A binder for this site on a MarR-family DNA-binding transcriptional regulator from Bacillota has to meet a chemically mixed surface. Strands and loops expose backbone polar groups and hydrophobic side chains among charges of both signs, and any polar group that loses its water needs a new partner. The binder here is a nanobody. All structures and binding effects described come from computation, and none has been measured.

Target sequence: MKDFNIDDSLGFIVAKTNYFMKTYFSKLIKDNGLNVTTEQWAILNAIYHNPGASQTDLARACLKDKTNVTRILDLLVKKGYVVRNIDINDRRIYSITLTEQGENALELLIEISNNANKACISDLNKDEYQELVRSLRIISSSIEKLL

Starting nanobody: EVQLVESGGGVVQPGGSLRLSCAASGFSFRYATLYWYRQAAGIERELIASITRRDYTQYVDSVKGRFTISRDNSENTMYLQMNSLRAEDTGLYYCAKQDVESGAYAETSEDIEVVWGQGTLVTVSS

Modelled complex:
Amino acid sequence: MKDFNIDDSLGFIVAKTNYFMKTYFSKLIKDNGLNVTTEQWAILNAIYHNPGASQTDLARACLKDKTNVTRILDLLVKKGYVVRNIDINDRRIYSITLTEQGENALELLIEISNNANKACISDLNKDEYQELVRSLRIISSSIEKLL
Amino acid sequence: EVQLVESGGGVVQPGGSLRLSCAASGFSFRYATLYWYRQAAGIERELIASITRRDYTQYVDSVKGRFTISRDNSENTMYLQMNSLRAEDTGLYYCAKQDVESGAYAETSEDIEVVWGQGTLVTVSS
Repeated sequence: MKDFNIDDSLGFIVAKTNYFMKTYFSKLIKDNGLNVTTEQWAILNAIYHNPGASQTDLARACLKDKTNVTRILDLLVKKGYVVRNIDINDRRIYSITLTEQGENALELLIEISNNANKACISDLNKDEYQELVRSLRIISSSIEKLL
Repeated sequence: EVQLVESGGGVVQPGGSLRLSCAASGFSFRYATLYWYRQAAGIERELIASITRRDYTQYVDSVKGRFTISRDNSENTMYLQMNSLRAEDTGLYYCAKQDVESGAYAETSEDIEVVWGQGTLVTVSS
């Protein structure tokens, strides 16, 4: 175990970076007066990109179990951001769409996300940023092949 | 007050076409999910088509390829274009809007209620 330092491991560095990026995004959401968690943001974004999605479809898209998605949807319904609709093909499920209020909230959240991303990379030049993204995608693709 | 008024029904020969209209008021039309149902004599109302706010459409198999749901947000009007009509398409056609409050507590589609129009009669006969 000589020369091993977890602070220098790729896995830890990625996890720590993600934690700080998510924490900063949450702070910006709160500073803008939105009562939305990063989990709720992910579901809202998935609904927007998957019109007519069922709760099962959203669970798959967000890599979450169905129970967790249902819990988040209940909160978003109570906030008035989403609405459940009749699924024409399966009465045992429902489909999900954004309300007007939900779409307005999502537009602001996207703007906040863009600003957070700019702040997160502000100490990188353009080439450093592009190489970072390219490298992370290579790693993800390589590991996915080994699973 | 939510109002849904269907029109465009009538008598048509097999293979013919009709376009149904649903004029809507009293709610935020462009953000609603909207439905067409039909009811043949002695049968429960059948959901046949739906359209979401981003114009994602779904159809039951019996009407796929023959019927087209659409909406015009500037006129607060939903349409059902019905082509290649058959005798079994005869019935009373209803537009409907999802009741937002029932969706808040729904666990399945069966828990979701809709607000109905009055219906327009379509008769397909020779």

Numbering is sequential along each chain and follows no antibody scheme. Each variant makes one replacement in the parent, the best nanobody so far, and is compared with it.

Tyr35Glu replaces a CDR1 tyrosine that lies against target Ile86 and hydrogen-bonds to its backbone. The predicted effect is strongly negative. No reliable binding pose emerges, probably because glutamate can neither cover the isoleucine as a ring does nor donate a hydrogen bond.

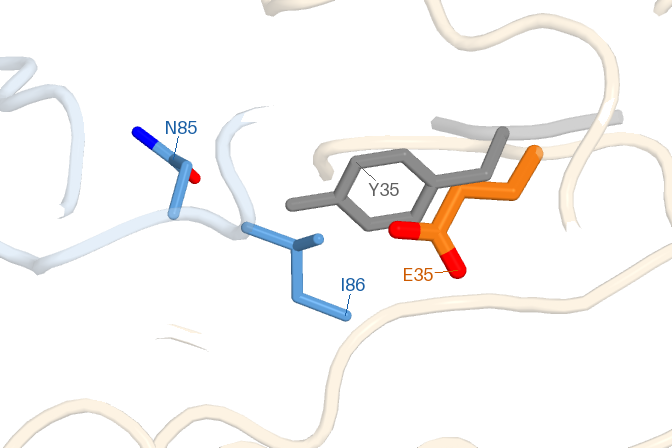
Tyr35Glu is shown near target Asn85 and Ile86, with the old side chain gray, the new one orange and target residues blue. Each close-up shows one of several predicted models, with close polar atoms joined by dashes; only those that persist from model to model count as bonds in the text.

Tyr35Trp exchanges the same tyrosine, with its two kinds of contact to target Ile86, for a larger aromatic residue. This variant is far inferior by the score and cannot be placed with confidence. Aromatic character alone seems insufficient, which suggests that tyrosine's shape and hydroxyl position matter.

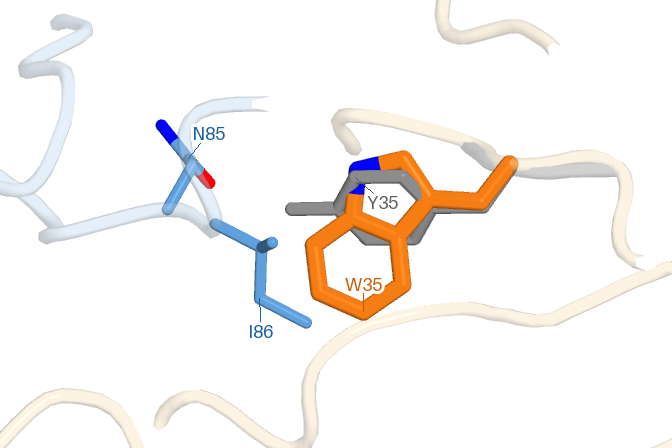
Tyr35Trp is overlaid on the parent's pose beside target Asn85 and Ile86.

Ser109Lys alters a CDR3 serine that touches target Ile86 and Arg91, hydrogen-bonds to the backbone of Asp87 and Ile93, and pairs its own backbone with those of Arg91 and Ile93. The replacement is computed to be highly unfavorable. The binding mode becomes uncertain, plausibly because a long, charged side chain cannot fit where the small hydroxyl meets the target loop.

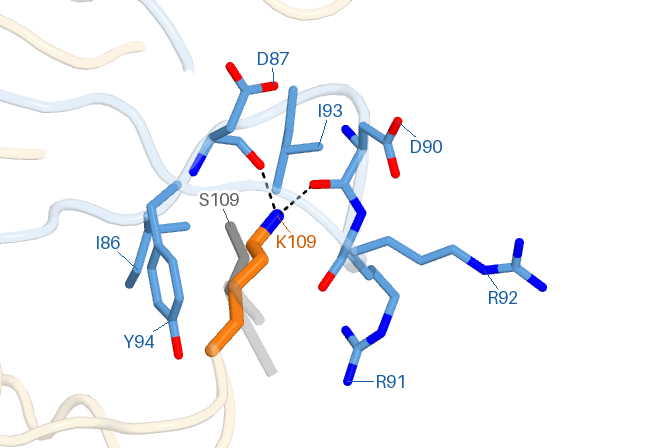
Ser109Lys is shown with target loop residues including Ile86, Asp87, Arg91 and Ile93.

In CDR2, Arg54Tyr replaces an arginine that contacts target Tyr48 and forms a salt bridge with Glu103. The predicted effect is neutral, and the parent is kept. The new tyrosine rests on target Pro51 and Thr97 and hydrogen-bonds to the Leu98 backbone. These contacts, with gains and losses elsewhere, may offset the missing salt bridge.

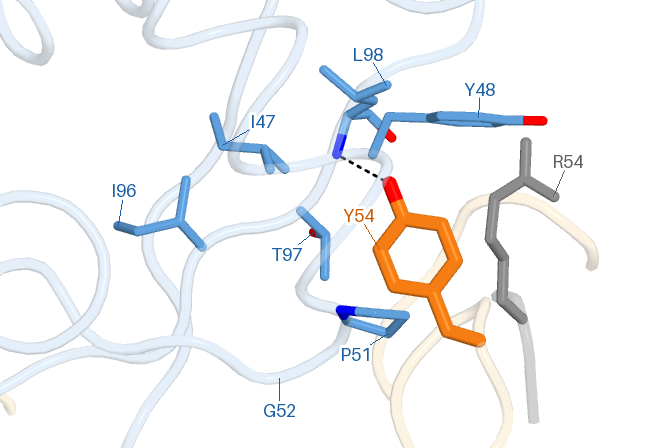
Arg54Tyr appears among target residues including Tyr48, Pro51, Thr97 and Leu98.

Val100Pro changes a CDR3 residue that has no persistent contact with the target. The variant is level with the parent by the score and is not retained. Proline also stays clear of the target, while binder Gln58 gains a hydrogen bond to the backbone of target Ile88. The loop apparently tolerates a more constrained backbone here.

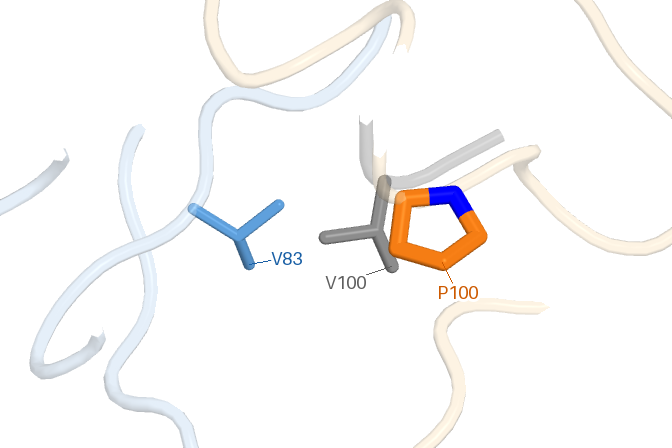
Val100Pro is shown with target Val83.

Ser109Tyr puts a phenol in place of the serine that bonds to the target backbone at Asp87, Arg91 and Ile93. It is computed to be unfavorable, and no dependable pose results. Tyrosine keeps a hydroxyl but holds it much farther out, so, as with lysine, size is the likely difficulty.

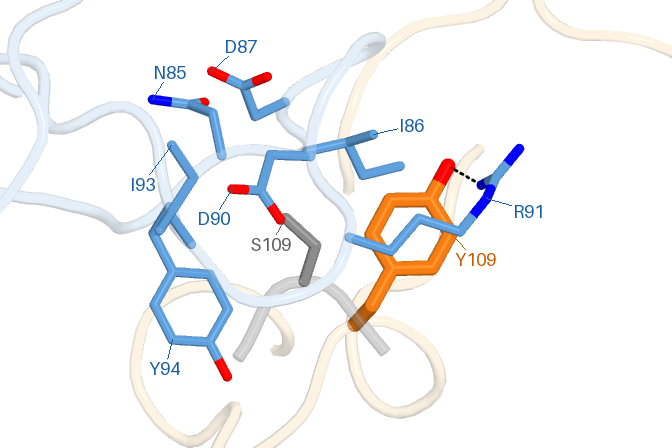
Ser109Tyr is drawn with target residues including Ile86, Asp87, Arg91 and Ile93.

Ala106Leu enlarges a CDR3 alanine that only grazes target Arg84 and Tyr94. The predicted effect is negative. The modelled complex is too uncertain to assign contacts, but the position may offer less room than alanine's light contact implies.

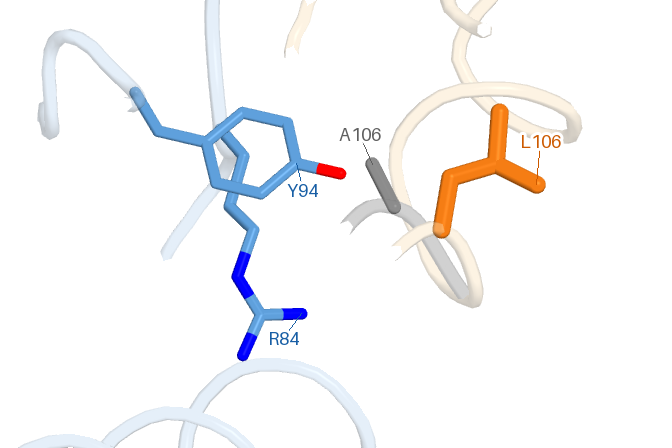
Ala106Leu is shown beside target Arg84 and Tyr94.

Arg53Gly removes a CDR2 side chain that forms a salt bridge with target Glu103. The variant is superior by the score and becomes the parent. Gly53 makes no lasting target contact. Binder Gln58 gains a hydrogen bond to the target Ile88 backbone, while binder Ala104 and Ile112 lose contacts with target Arg84. These changes do not explain the gain, although glycine may ease the conformation of the CDR2 loop.

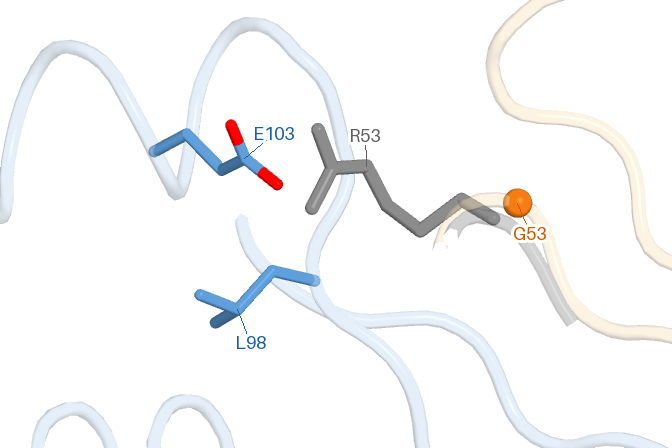
Arg53Gly is shown near target Leu98 and Glu103.

Ala106Glu introduces a carboxylate where alanine lightly brushes target Arg84 and Tyr94. The replacement is computed to be unfavorable. Despite the nearby arginine, no well-defined pose forms, and the parallel with leucine points more to size than to charge.

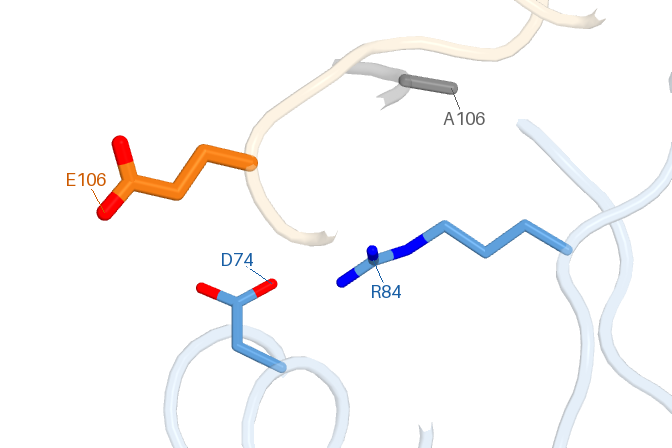
Ala106Glu is overlaid on the parent's pose with target Asp74 and Arg84.

In CDR1, Thr33Val swaps a hydroxyl for a methyl group in a residue that both touches and hydrogen-bonds to target Asn85. The predicted effect is negligible, so threonine stays. Valine keeps the packing without the hydrogen bond, suggesting that shape matters more here. Binder Ala104 regains its bond to target Arg84, and binder Gln58 loses its bond to target Ile88.

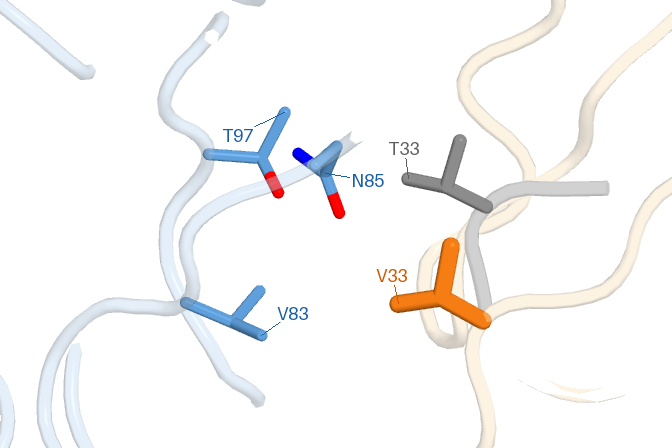
Thr33Val appears with target Val83, Asn85 and Thr97.

Ala106Trp places an indole at the alanine that skims target Arg84 and Tyr94. By the score, the variant is inferior. Tryptophan does lie against both residues, but binder Ser109 loses its hydrogen bond to target Asp87 and its backbone pairing with Ile93. Bulk here may displace the neighboring stretch of CDR3, consistent with all three larger residues faring worse than alanine.

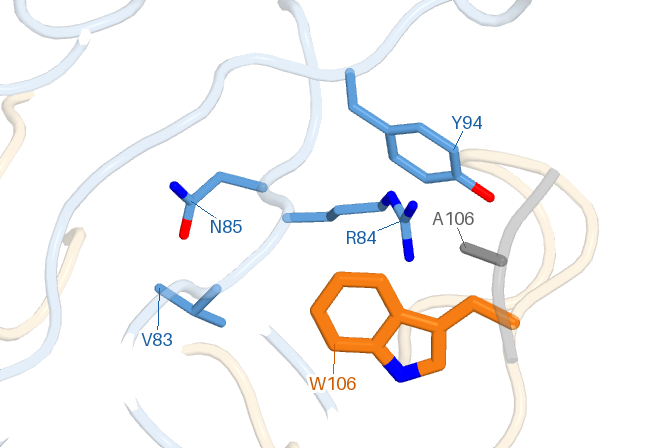
Ala106Trp is shown with target Val83, Arg84, Asn85 and Tyr94.

Gly103Ser adds a small polar side chain to a CDR3 glycine in marginal contact with target Arg84. The predicted effect is positive, and the replacement is carried forward. Serine only brushes target Val83 and Arg84, but the backbone of binder Ala104 recovers its hydrogen bond to Arg84. A less flexible loop may hold that bond in place.

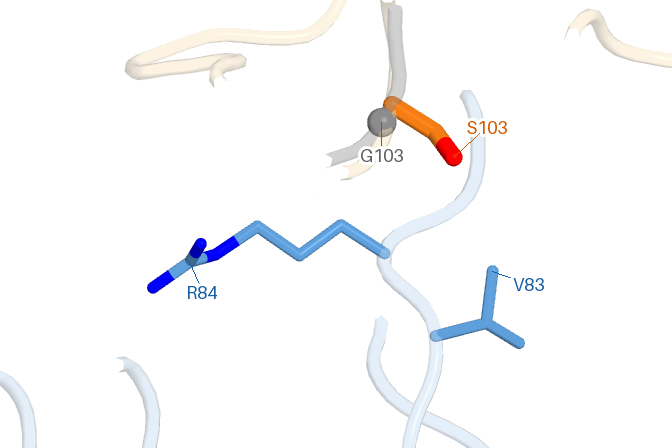
Gly103Ser is drawn beside target Val83 and Arg84.

Thr33Arg substitutes a long cation for the threonine that packs against and hydrogen-bonds to target Asn85. This is computed to be unfavorable. Arginine touches Asn85 without the hydrogen bond, and binder Gln58 loses its bond to target Ile88. Valine incurs both losses without penalty, so arginine's bulk or charge is the likelier cause.

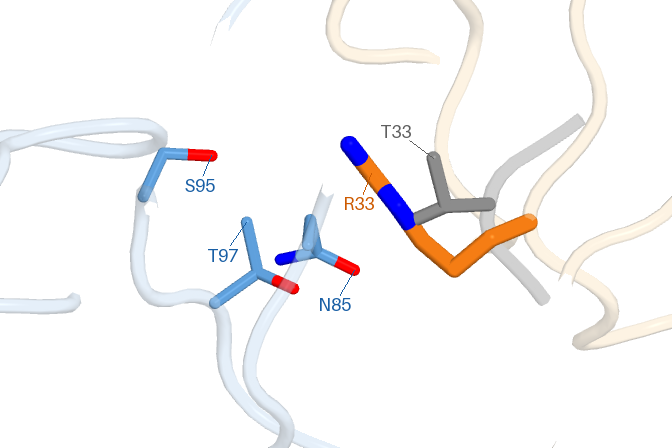
Thr33Arg is shown with target Asn85, Ser95 and Thr97.

Glu107Arg reverses the charge of a CDR3 residue that scarcely reaches target Arg92 and Tyr94. Superior by the score, this variant becomes the parent. The arginine extends to a target helix, resting on Thr70 and forming a salt bridge with Asp74. That pairing appears to outweigh any repulsion from target Arg84 nearby.

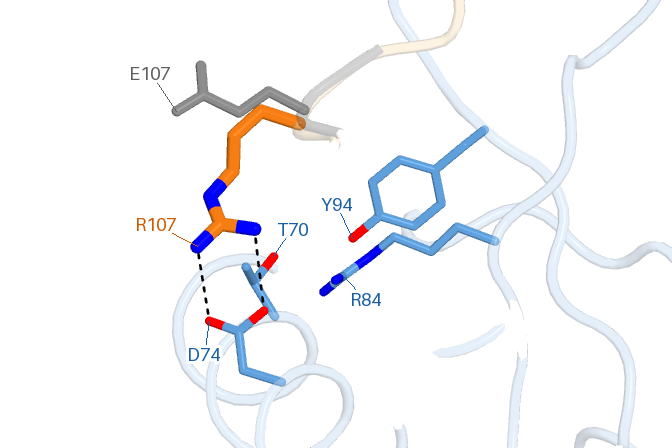
Glu107Arg appears with target Thr70, Asp74, Arg84 and Tyr94.

Tyr59Leu replaces a CDR2 ring in glancing contact with target Ile88 and Asn89. It is computed to make little difference and is not kept. Leucine still grazes Ile88, so the ring probably contributes little to the interface.

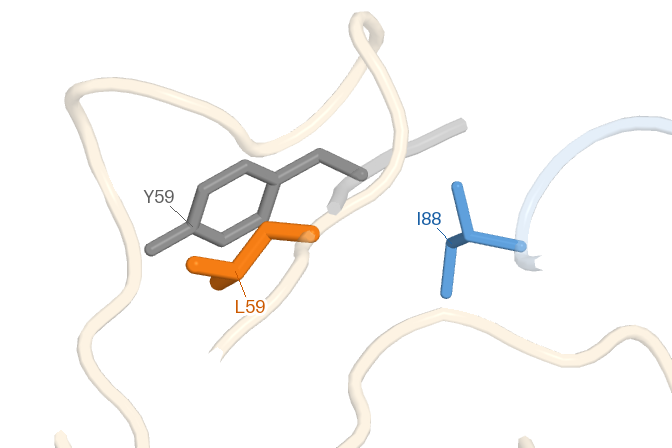
Tyr59Leu is shown near target Ile88.

Phe29Val shrinks a hydrophobic CDR1 residue that makes no sustained target contact. The replacement is computed to be favorable and is retained. Valine does not engage the target either, so contacts offer no explanation, though an indirect effect on the shape of CDR1 is possible.

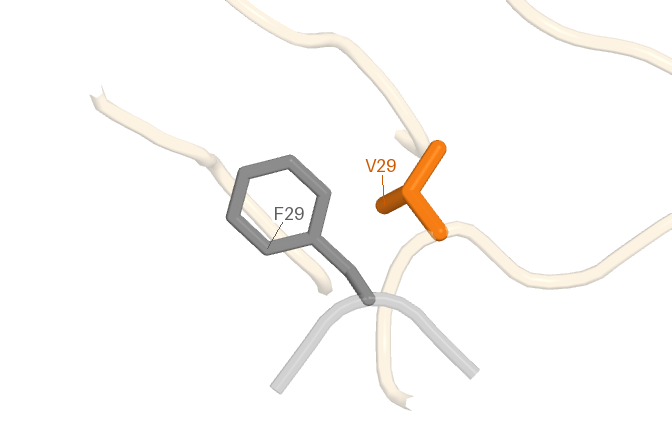
Phe29Val is shown with no target residue close enough to draw.

The best design combines Arg53Gly, Gly103Ser, Glu107Arg and Phe29Val. It is far superior to the starting nanobody by the score, and its interface is predicted with confidence.

Final nanobody: EVQLVESGGGVVQPGGSLRLSCAASGFSVRYATLYWYRQAAGIERELIASITGRDYTQYVDSVKGRFTISRDNSENTMYLQMNSLRAEDTGLYYCAKQDVESSAYARTSEDIEVVWGQGTLVTVSS

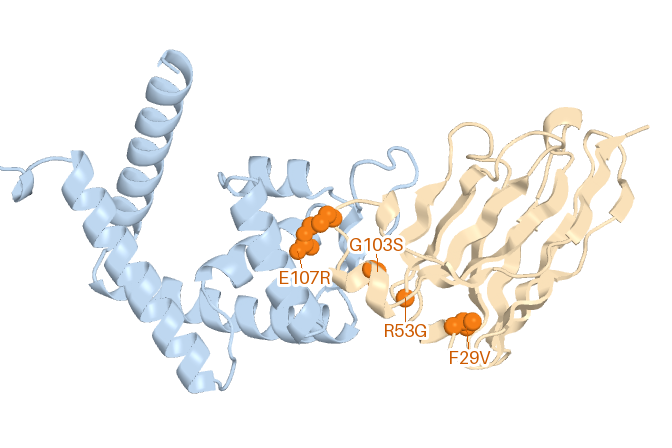
The whole final complex is shown with the target pale blue, the binder pale orange and the side chains that differ from the start as orange spheres.

The predictions favor a binder that hydrogen-bonds to the target backbone from Arg84 to Ile93 while covering Ile86 and Ile88. Binder Tyr35 and Ser109 are central, the first supplying a ring with a well-placed hydroxyl and the second a hydroxyl on a very small side chain. Binder Gln98 and the backbones of Ala104, Ala106 and Glu110 add hydrogen bonds, while Leu47, Gln58, Val60 and Ile112 shield the two target isoleucines. At the edges, binder Arg107 pairs with target Asp74, and binder Arg54 with target Glu103, although tyrosine serves about equally at position 54.

Elsewhere on the binder, the predictions favor compact residues: alanine at 106, threonine or valine at 33, serine at 103, glycine at 53 and valine at 29, the last two without steady target contact. They disfavor glutamate or tryptophan at 35, arginine at 33, and larger side chains at 106 or 109, even where the added bulk makes contacts of its own.